Researcher: The target is a methyltransferase type 11 domain-containing protein from the TACK group: MSTAMVFERLWSRYDRWYERNRVIAENELRAVQGLGLRGRGVEVGVGTGWFASRLGVEYGVDPSTAMLRVARRRGVEAVQGVGEALPLRSGSMDYVLLIVTLCFVDDPAAVVEEAARVARRGGSVAACIVPRDSAWGRYYMERRTESPFYRVARFYTVSEVEDMMREAGLMIDAYSSVLRFPPWGKPVEEEPEPSPRGGFVCVKAVKP

The starting binder is a nanobody, numbered sequentially along its chain: EVQLVESGGGLVQAGGSLRLSCVASGIDISFLLMAWYRQPPGNERDWVATILNSLTSYADSVKGRFTVSRDNAKNTLYLQMNSLEPEDTATYYCWDFLLDIWGQGTLVTVSS

Structure prediction before any mutation:
Amino acid sequence: MSTAMVFERLWSRYDRWYERNRVIAENELRAVQGLGLRGRGVEVGVGTGWFASRLGVEYGVDPSTAMLRVARRRGVEAVQGVGEALPLRSGSMDYVLLIVTLCFVDDPAAVVEEAARVARRGGSVAACIVPRDSAWGRYYMERRTESPFYRVARFYTVSEVEDMMREAGLMIDAYSSVLRFPPWGKPVEEEPEPSPRGGFVCVKAVKP
Amino acid sequence: EVQLVESGGGLVQAGGSLRLSCVASGIDISFLLMAWYRQPPGNERDWVATILNSLTSYADSVKGRFTVSRDNAKNTLYLQMNSLEPEDTATYYCWDFLLDIWGQGTLVTVSS
Repeated sequence: MSTAMVFERLWSRYDRWYERNRVIAENELRAVQGLGLRGRGVEVGVGTGWFASRLGVEYGVDPSTAMLRVARRRGVEAVQGVGEALPLRSGSMDYVLLIVTLCFVDDPAAVVEEAARVARRGGSVAACIVPRDSAWGRYYMERRTESPFYRVARFYTVSEVEDMMREAGLMIDAYSSVLRFPPWGKPVEEEPEPSPRGGFVCVKAVKP
Repeated sequence: EVQLVESGGGLVQAGGSLRLSCVASGIDISFLLMAWYRQPPGNERDWVATILNSLTSYADSVKGRFTVSRDNAKNTLYLQMNSLEPEDTATYYCWDFLLDIWGQGTLVTVSS
């Protein structure tokens, strides 16, 4: 496959889920927006920059150089790195955002610790997950053969993420959640709720 | 040009071991989602194992016997196959999710 065809495949294939699942993707985007994050931010596990570009997140980190090329085309200041050892100075960001990232990293507690290090005092760390004990978490785990990503994902509960945040010295501040309709039903447009309940839950914590 | 090339297949007695390699060129496979599949003679291609970063997952039929791994410096994916059984006889393919690219395959024959 030629180099030109590589970039064309990356763009269309990786983002196709968001295009096919537009209602769900837009619900998730609104859940992140509901956190009210402001200032200079970074998305860890930025991927193709689908979220970062739509949220106005200035910086992105991802280990895959192929993903970074796509994110940069979307206007994200994307740098290569792993979440367990971020290539960013301590206290340099107003917020650090982890959108469906912890389920795919080797050491999620280390990633949360690095996010806390990079956030300035008074800044925020937010993690968005599909909770293991939600209808959506159960649905994905039962259907792991339907996606190569579900096959390798390690799902966490909201409580487990909160524990990681507290161990990193963060103080839990807020929740924003969507996906209350059943995963086998027709997608429904939602507004986020400030609750740890749902199929997509963001937990926001503050660095004291 | 982007390519995946499998090697390391061959004849092996039941209970034996083999290590398959998949060398990638034209793309850096570090931290990408990659998988091994196999196609038994006269049958459909079956999933064997998946790797993303260092997270792995295995089909029930190979769990505990096969190990997928990656050497980023060599841009190479491996499948270590232990305690081989005649039912493991197949052509083994490596697959990259991002580009939807397959290798040409390497034949593994397990004799009783």

How does it sit?

Modeller: Every structure here, and every gain, loss or neutral effect, is a computational estimate rather than a measurement. The binder's CDR2 lies against the target's F104, F149 and V152. CDR3 follows the helix bearing target residues V6 to Y14, where binder D100 forms a salt bridge with R13. CDR1 reaches the target's P63, V82, P148 and F149, while framework residues Y37 and W47 meet its R151.

Researcher: In CDR2, binder L52 rests on the target's F104, F149 and V152, and S54 hydrogen-bonds to its D106. Would L52V with S54E help or hurt?

Modeller: Hurt, and badly, in the prediction. No reliable pose emerges. Valine may be too short for that hydrophobic patch, or glutamate may repel D106; this variant cannot separate them.

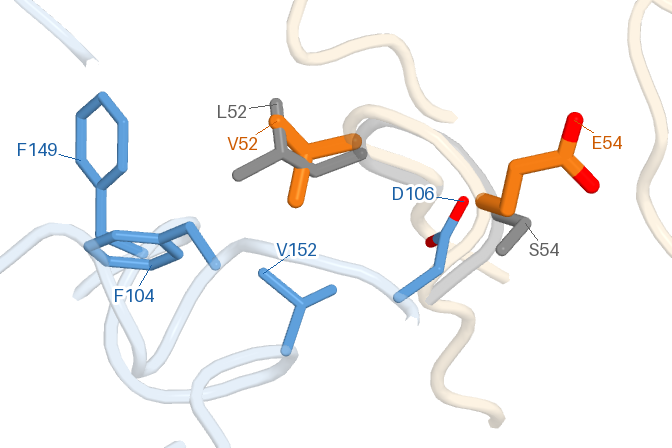
L52V and S54E by target F104, D106, F149 and V152, with old side chains gray, new ones orange and target residues blue. Each close-up shows one of several predicted models, with close polar atoms joined by dashes; the text counts only contacts that most of the models share.

Researcher: Binder L55, also in CDR2, touches the target's F104, V152 and R154. Does L55N leave binding better or worse?

Modeller: Far worse, as modelled. The binder finds no convincing placement. A polar amide is probably a poor cover for these largely nonpolar surfaces.

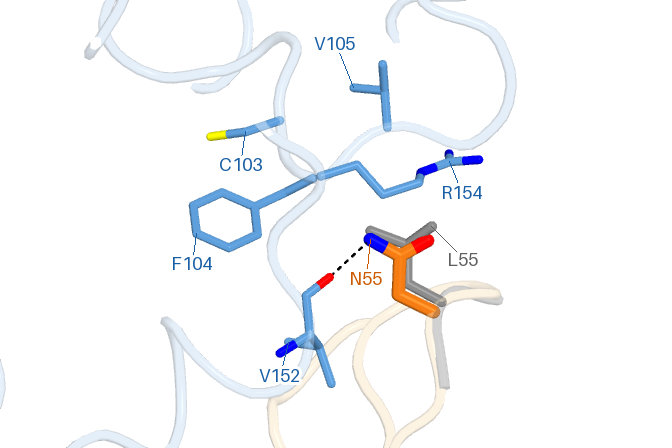
L55N by target F104, V152 and R154.

Researcher: CDR1's F31 lies against target P63 and V82. With F31Y, does the binder hold on any differently?

Modeller: Not really; the predicted hold is about the same. Tyrosine keeps those contacts, presumably because the ring is preserved, though binder Y37 loses its hydrogen bond to target R151. The template stays.

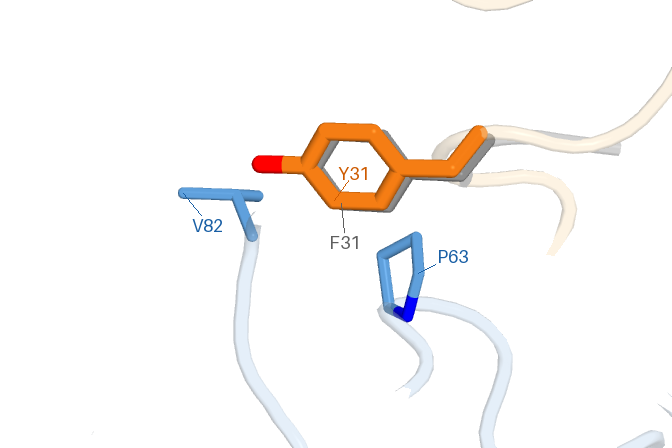
F31Y by target P63 and V82.

Researcher: CDR3's I101 only grazes the target's M1. Is I101Q beneficial, detrimental or neutral?

Modeller: Neutral, by the computation, and it is not kept. Glutamine hardly reaches M1 either, so this position seems peripheral. Binder Y37 again loses its bond to R151.

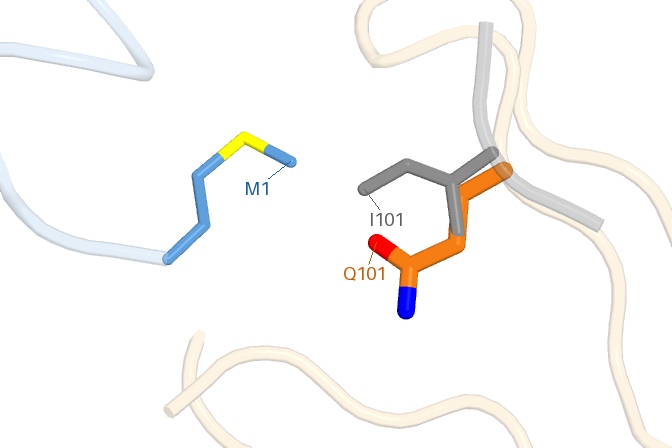
I101Q by target M1.

Researcher: Binder S54 bonds to target D106 through backbone and side chain. What does S54E alone do to complex formation?

Modeller: It is predicted to leave it unaffected, so serine stays. The backbone bond survives, and glutamate lies against D106 despite their like charges. That points to L52V, alone or in combination, as the earlier problem.

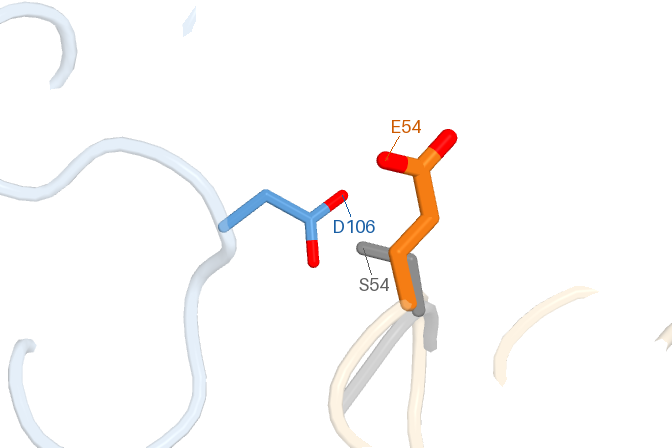
S54E by target D106.

Researcher: Binder F31 touches target P63 and V82, and CDR2's N53 hydrogen-bonds to the backbone of target F104. After F31V with N53Y, does the binder attach better?

Modeller: No, it is expected to attach less well, and its pose is uncertain. Losing the ring at 31 or replacing the small amide at 53 could each be responsible.

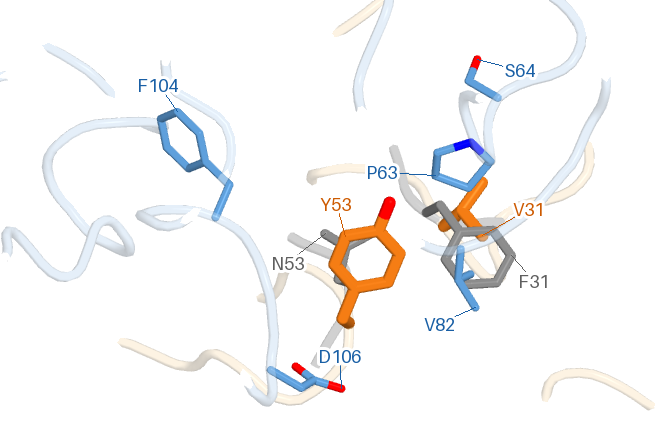
F31V and N53Y by target P63, V82 and F104.

Researcher: CDR3's L98 sits against the target's L10, Y14 and M67. Would L98S help or hurt?

Modeller: Help, the prediction says, and this becomes the template. Serine touches Y14 and hydrogen-bonds to it, while binder Y37 loses its bond to R151. A small polar side chain may fit beside this helix more easily than leucine.

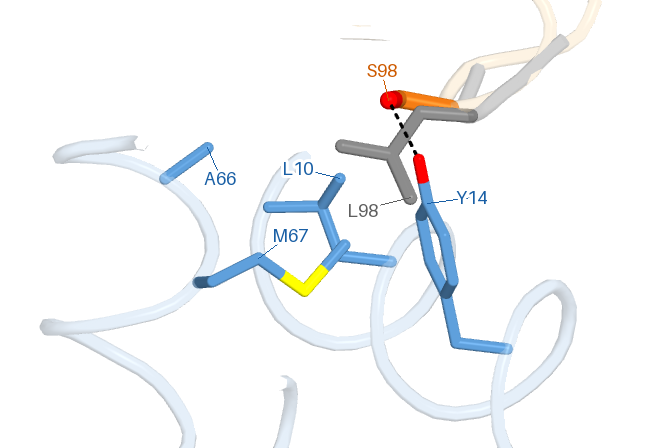
L98S by target L10, Y14 and M67.

Researcher: CDR2's S57 bonds to the backbone of target R151 and touches R151 and V152, and CDR3's W95 rests on target P148. Is binding better or worse with S57W and W95L?

Modeller: Much worse in the model, with no dependable pose. Tryptophan may crowd the serine's site, and leucine may cover P148 less well, but neither change is isolated.

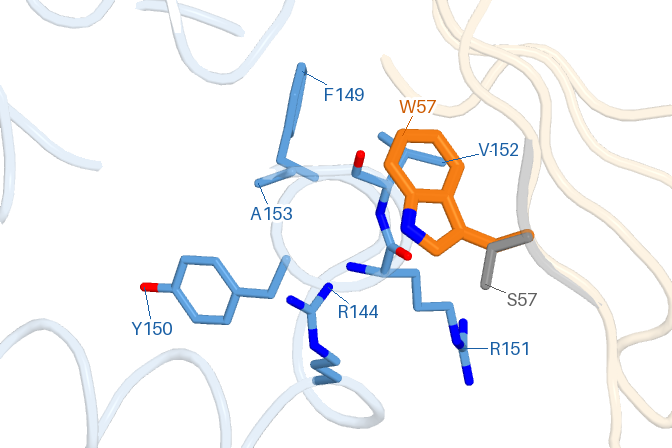
S57W, with the variant laid onto the earlier design's pose, by target R151 and V152.

Researcher: Binder F31 still lies on target P63 and V82. Does F31Y alter the hold now that the template has S98?

Modeller: Yes, it is predicted to hold on better, and Y31 joins the template. Its partners are unchanged, and binder S98 loses its hydrogen bond to Y14, so the contacts don't explain the gain. A change's effect can apparently depend on its background.

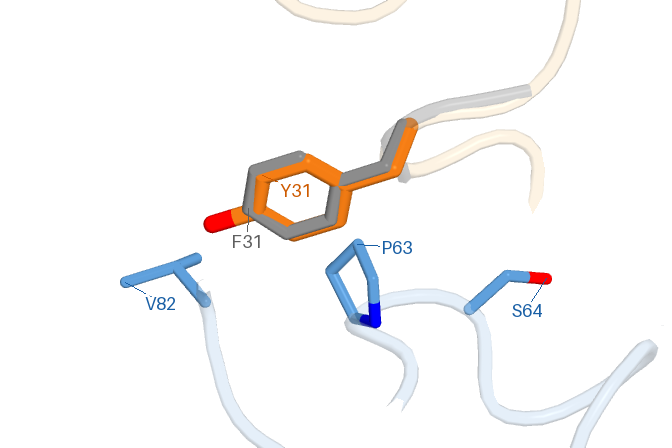
F31Y by target P63, S64 and V82.

Researcher: Back to binder L55, against target F104, V152 and R154. Which label fits L55W: beneficial, detrimental or neutral?

Modeller: Strongly detrimental, as computed. No credible pose is found. Tryptophan is hydrophobic but probably too bulky here.

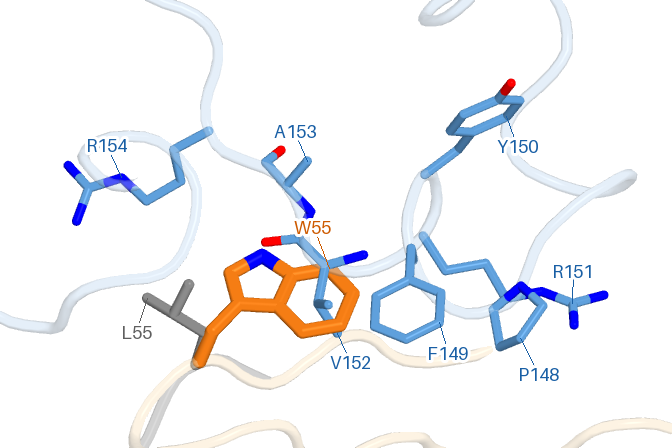
L55W, laid onto the earlier design's pose, by target V152 and R154.

Researcher: CDR3's F97 touches the target's R13, Y14, P148 and F149, and its backbone bonds to R13. How does F97D affect complex formation?

Modeller: It is predicted to be heavily disfavoured. Aspartate keeps the backbone bond and the F149 contact, and gains a salt bridge with R13 and a hydrogen bond to Y14. But the P148 contact goes, as does binder S98's packing against Y14. The polar bonds seemingly cannot replace a ring spanning two target helices.

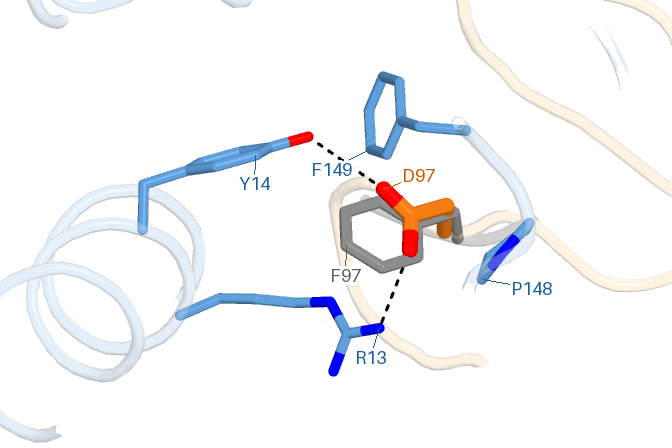
F97D by target R13, Y14, P148 and F149.

Researcher: Binder Y31 leans on target P63 and V82. Does the binder attach better after Y31M?

Modeller: No, predicted attachment is far weaker. Methionine retains only P63. Elsewhere, binder Y37 and S98 regain their hydrogen bonds, while S54 loses its backbone bond to D106 and S98 its packing against Y14. A flexible chain probably substitutes poorly for a broad ring.

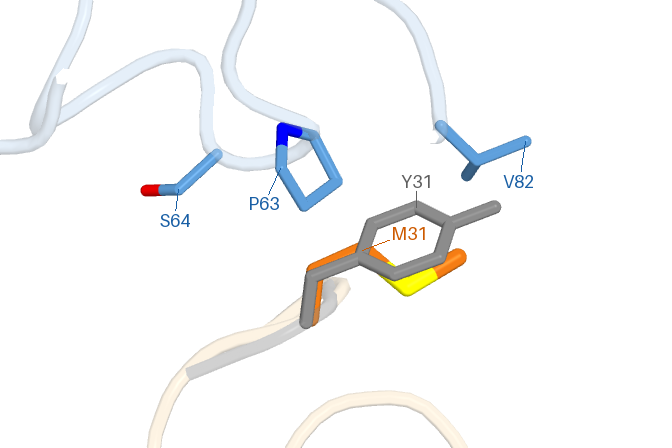
Y31M by target P63, S64 and V82.

Researcher: Would L55R help or hurt, replacing the binder leucine that touches target F104, V152 and R154?

Modeller: Hurt, according to the model. Arginine keeps V152 and R154 and bonds to the backbone of target V105, but loses F104. Its positive charge also lies near R154, which likely adds to the cost.

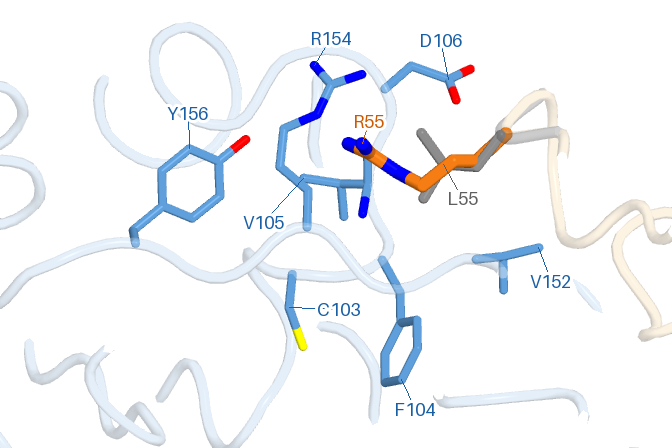
L55R by target F104, V105, V152 and R154.

Researcher: Binder L52 touches target F104, F149 and V152, and L55 touches F104, V152 and R154. Do L52F and L55V together leave binding better or worse?

Modeller: Better, in the prediction, and both enter the template. Each keeps its partners, with F52 adding the target's Y14 and V55 its V105. In CDR1, binder I27 now meets V6, and L32 meets Y14 and M67. Binder Y31 leaves V82, and S54 loses its earlier bonds to D106. The pair may fill the hydrophobic patch more fully, though neither change can be credited alone.

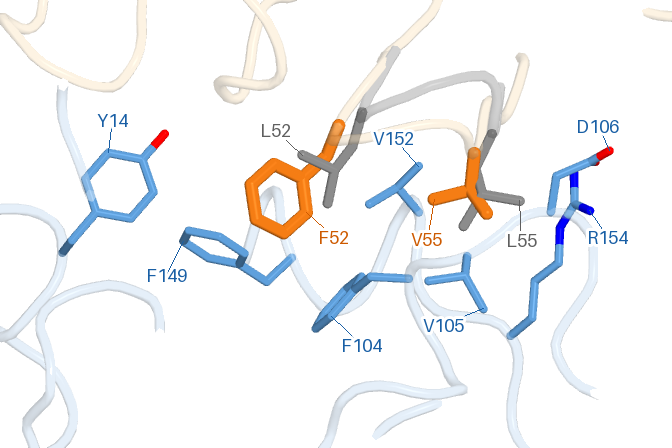
L52F and L55V by target Y14, F104, V105, F149 and V152.

Researcher: Binder Y31 now rests on target P63 and S64. Does Y31H make any difference to the hold?

Modeller: Yes, the modelled hold weakens sharply. Histidine touches only P63. Its smaller, more polar ring probably covers this loop less well than a six-membered one.

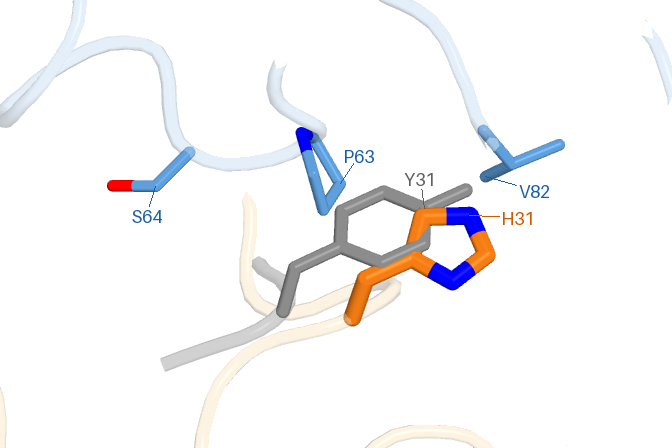
Y31H by target P63, S64 and V82.

Researcher: Binder F52 sits among the target's Y14, F104, F149 and V152. Is F52W beneficial, detrimental or neutral?

Modeller: It is predicted to be severely detrimental, and no trustworthy pose results. The double ring likely exceeds the room available.

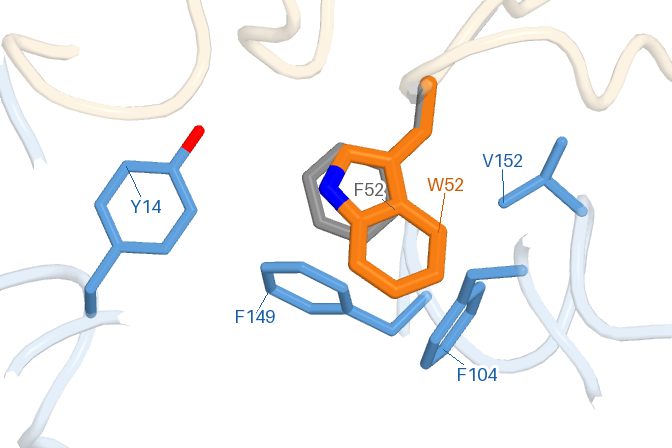
F52W, laid onto the earlier design's pose, by target Y14, F104, F149 and V152.

Researcher: Binder V55 contacts target F104, V105, V152 and R154. What do you predict for complex formation with V55K?

Modeller: It is expected to be strongly disfavoured. Lysine keeps F104 and V152 and bonds to the backbone of V105, but loses R154. Binder S54 trades its bond to D106's backbone for one to the side chain, I27 leaves V6, and Y37 loses its bond to R151. As with arginine, a long, charged side chain seems ill suited to this nonpolar spot beside R154.

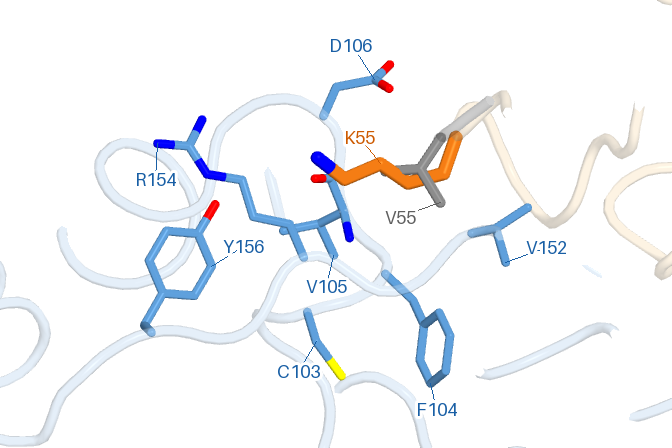
V55K by target F104, V105, V152 and R154.

Researcher: Which design comes out best overall?

Modeller: The template carrying F31Y, L52F, L55V and L98S, which is predicted to bind far better than the start, with a confidently modelled interface: EVQLVESGGGLVQAGGSLRLSCVASGIDISYLLMAWYRQPPGNERDWVATIFNSVTSYADSVKGRFTVSRDNAKNTLYLQMNSLEPEDTATYYCWDFSLDIWGQGTLVTVSS

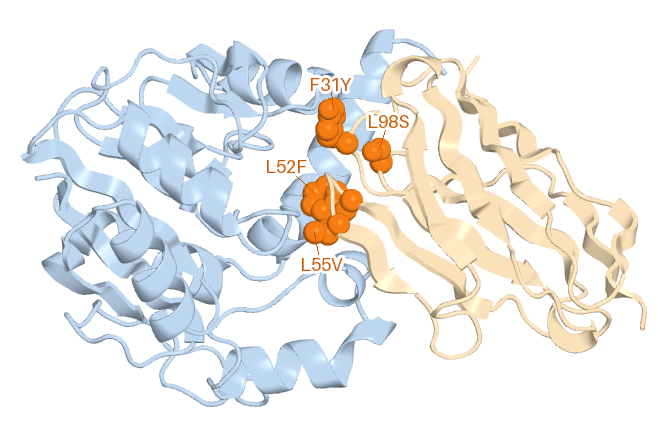
The whole final complex, with the target pale blue, the binder pale orange and side chains differing from the start as orange spheres.

Researcher: So what does this target want from a binder?

Modeller: The predictions favour closely fitted hydrophobic side chains over its F104, F149 and V152, best met by phenylalanine at binder position 52 paired with valine at 55. They favour a ring at 97 spanning target R13, Y14, P148 and F149, tyrosine at 31 against P63, and a small serine at 98. Around these, binder N53, S54 and S57 bond to the target's backbone, Y37 and W47 meet R151, and D100 pairs with R13. Positions 54 and 101 appear to tolerate the changes tried.

The predictions argue against tryptophan at 52 or 55, polar or positive side chains at 55, methionine or histidine at 31, and probably valine at 52. They also discourage trading the ring at 97 for an acid, even one that gains a salt bridge.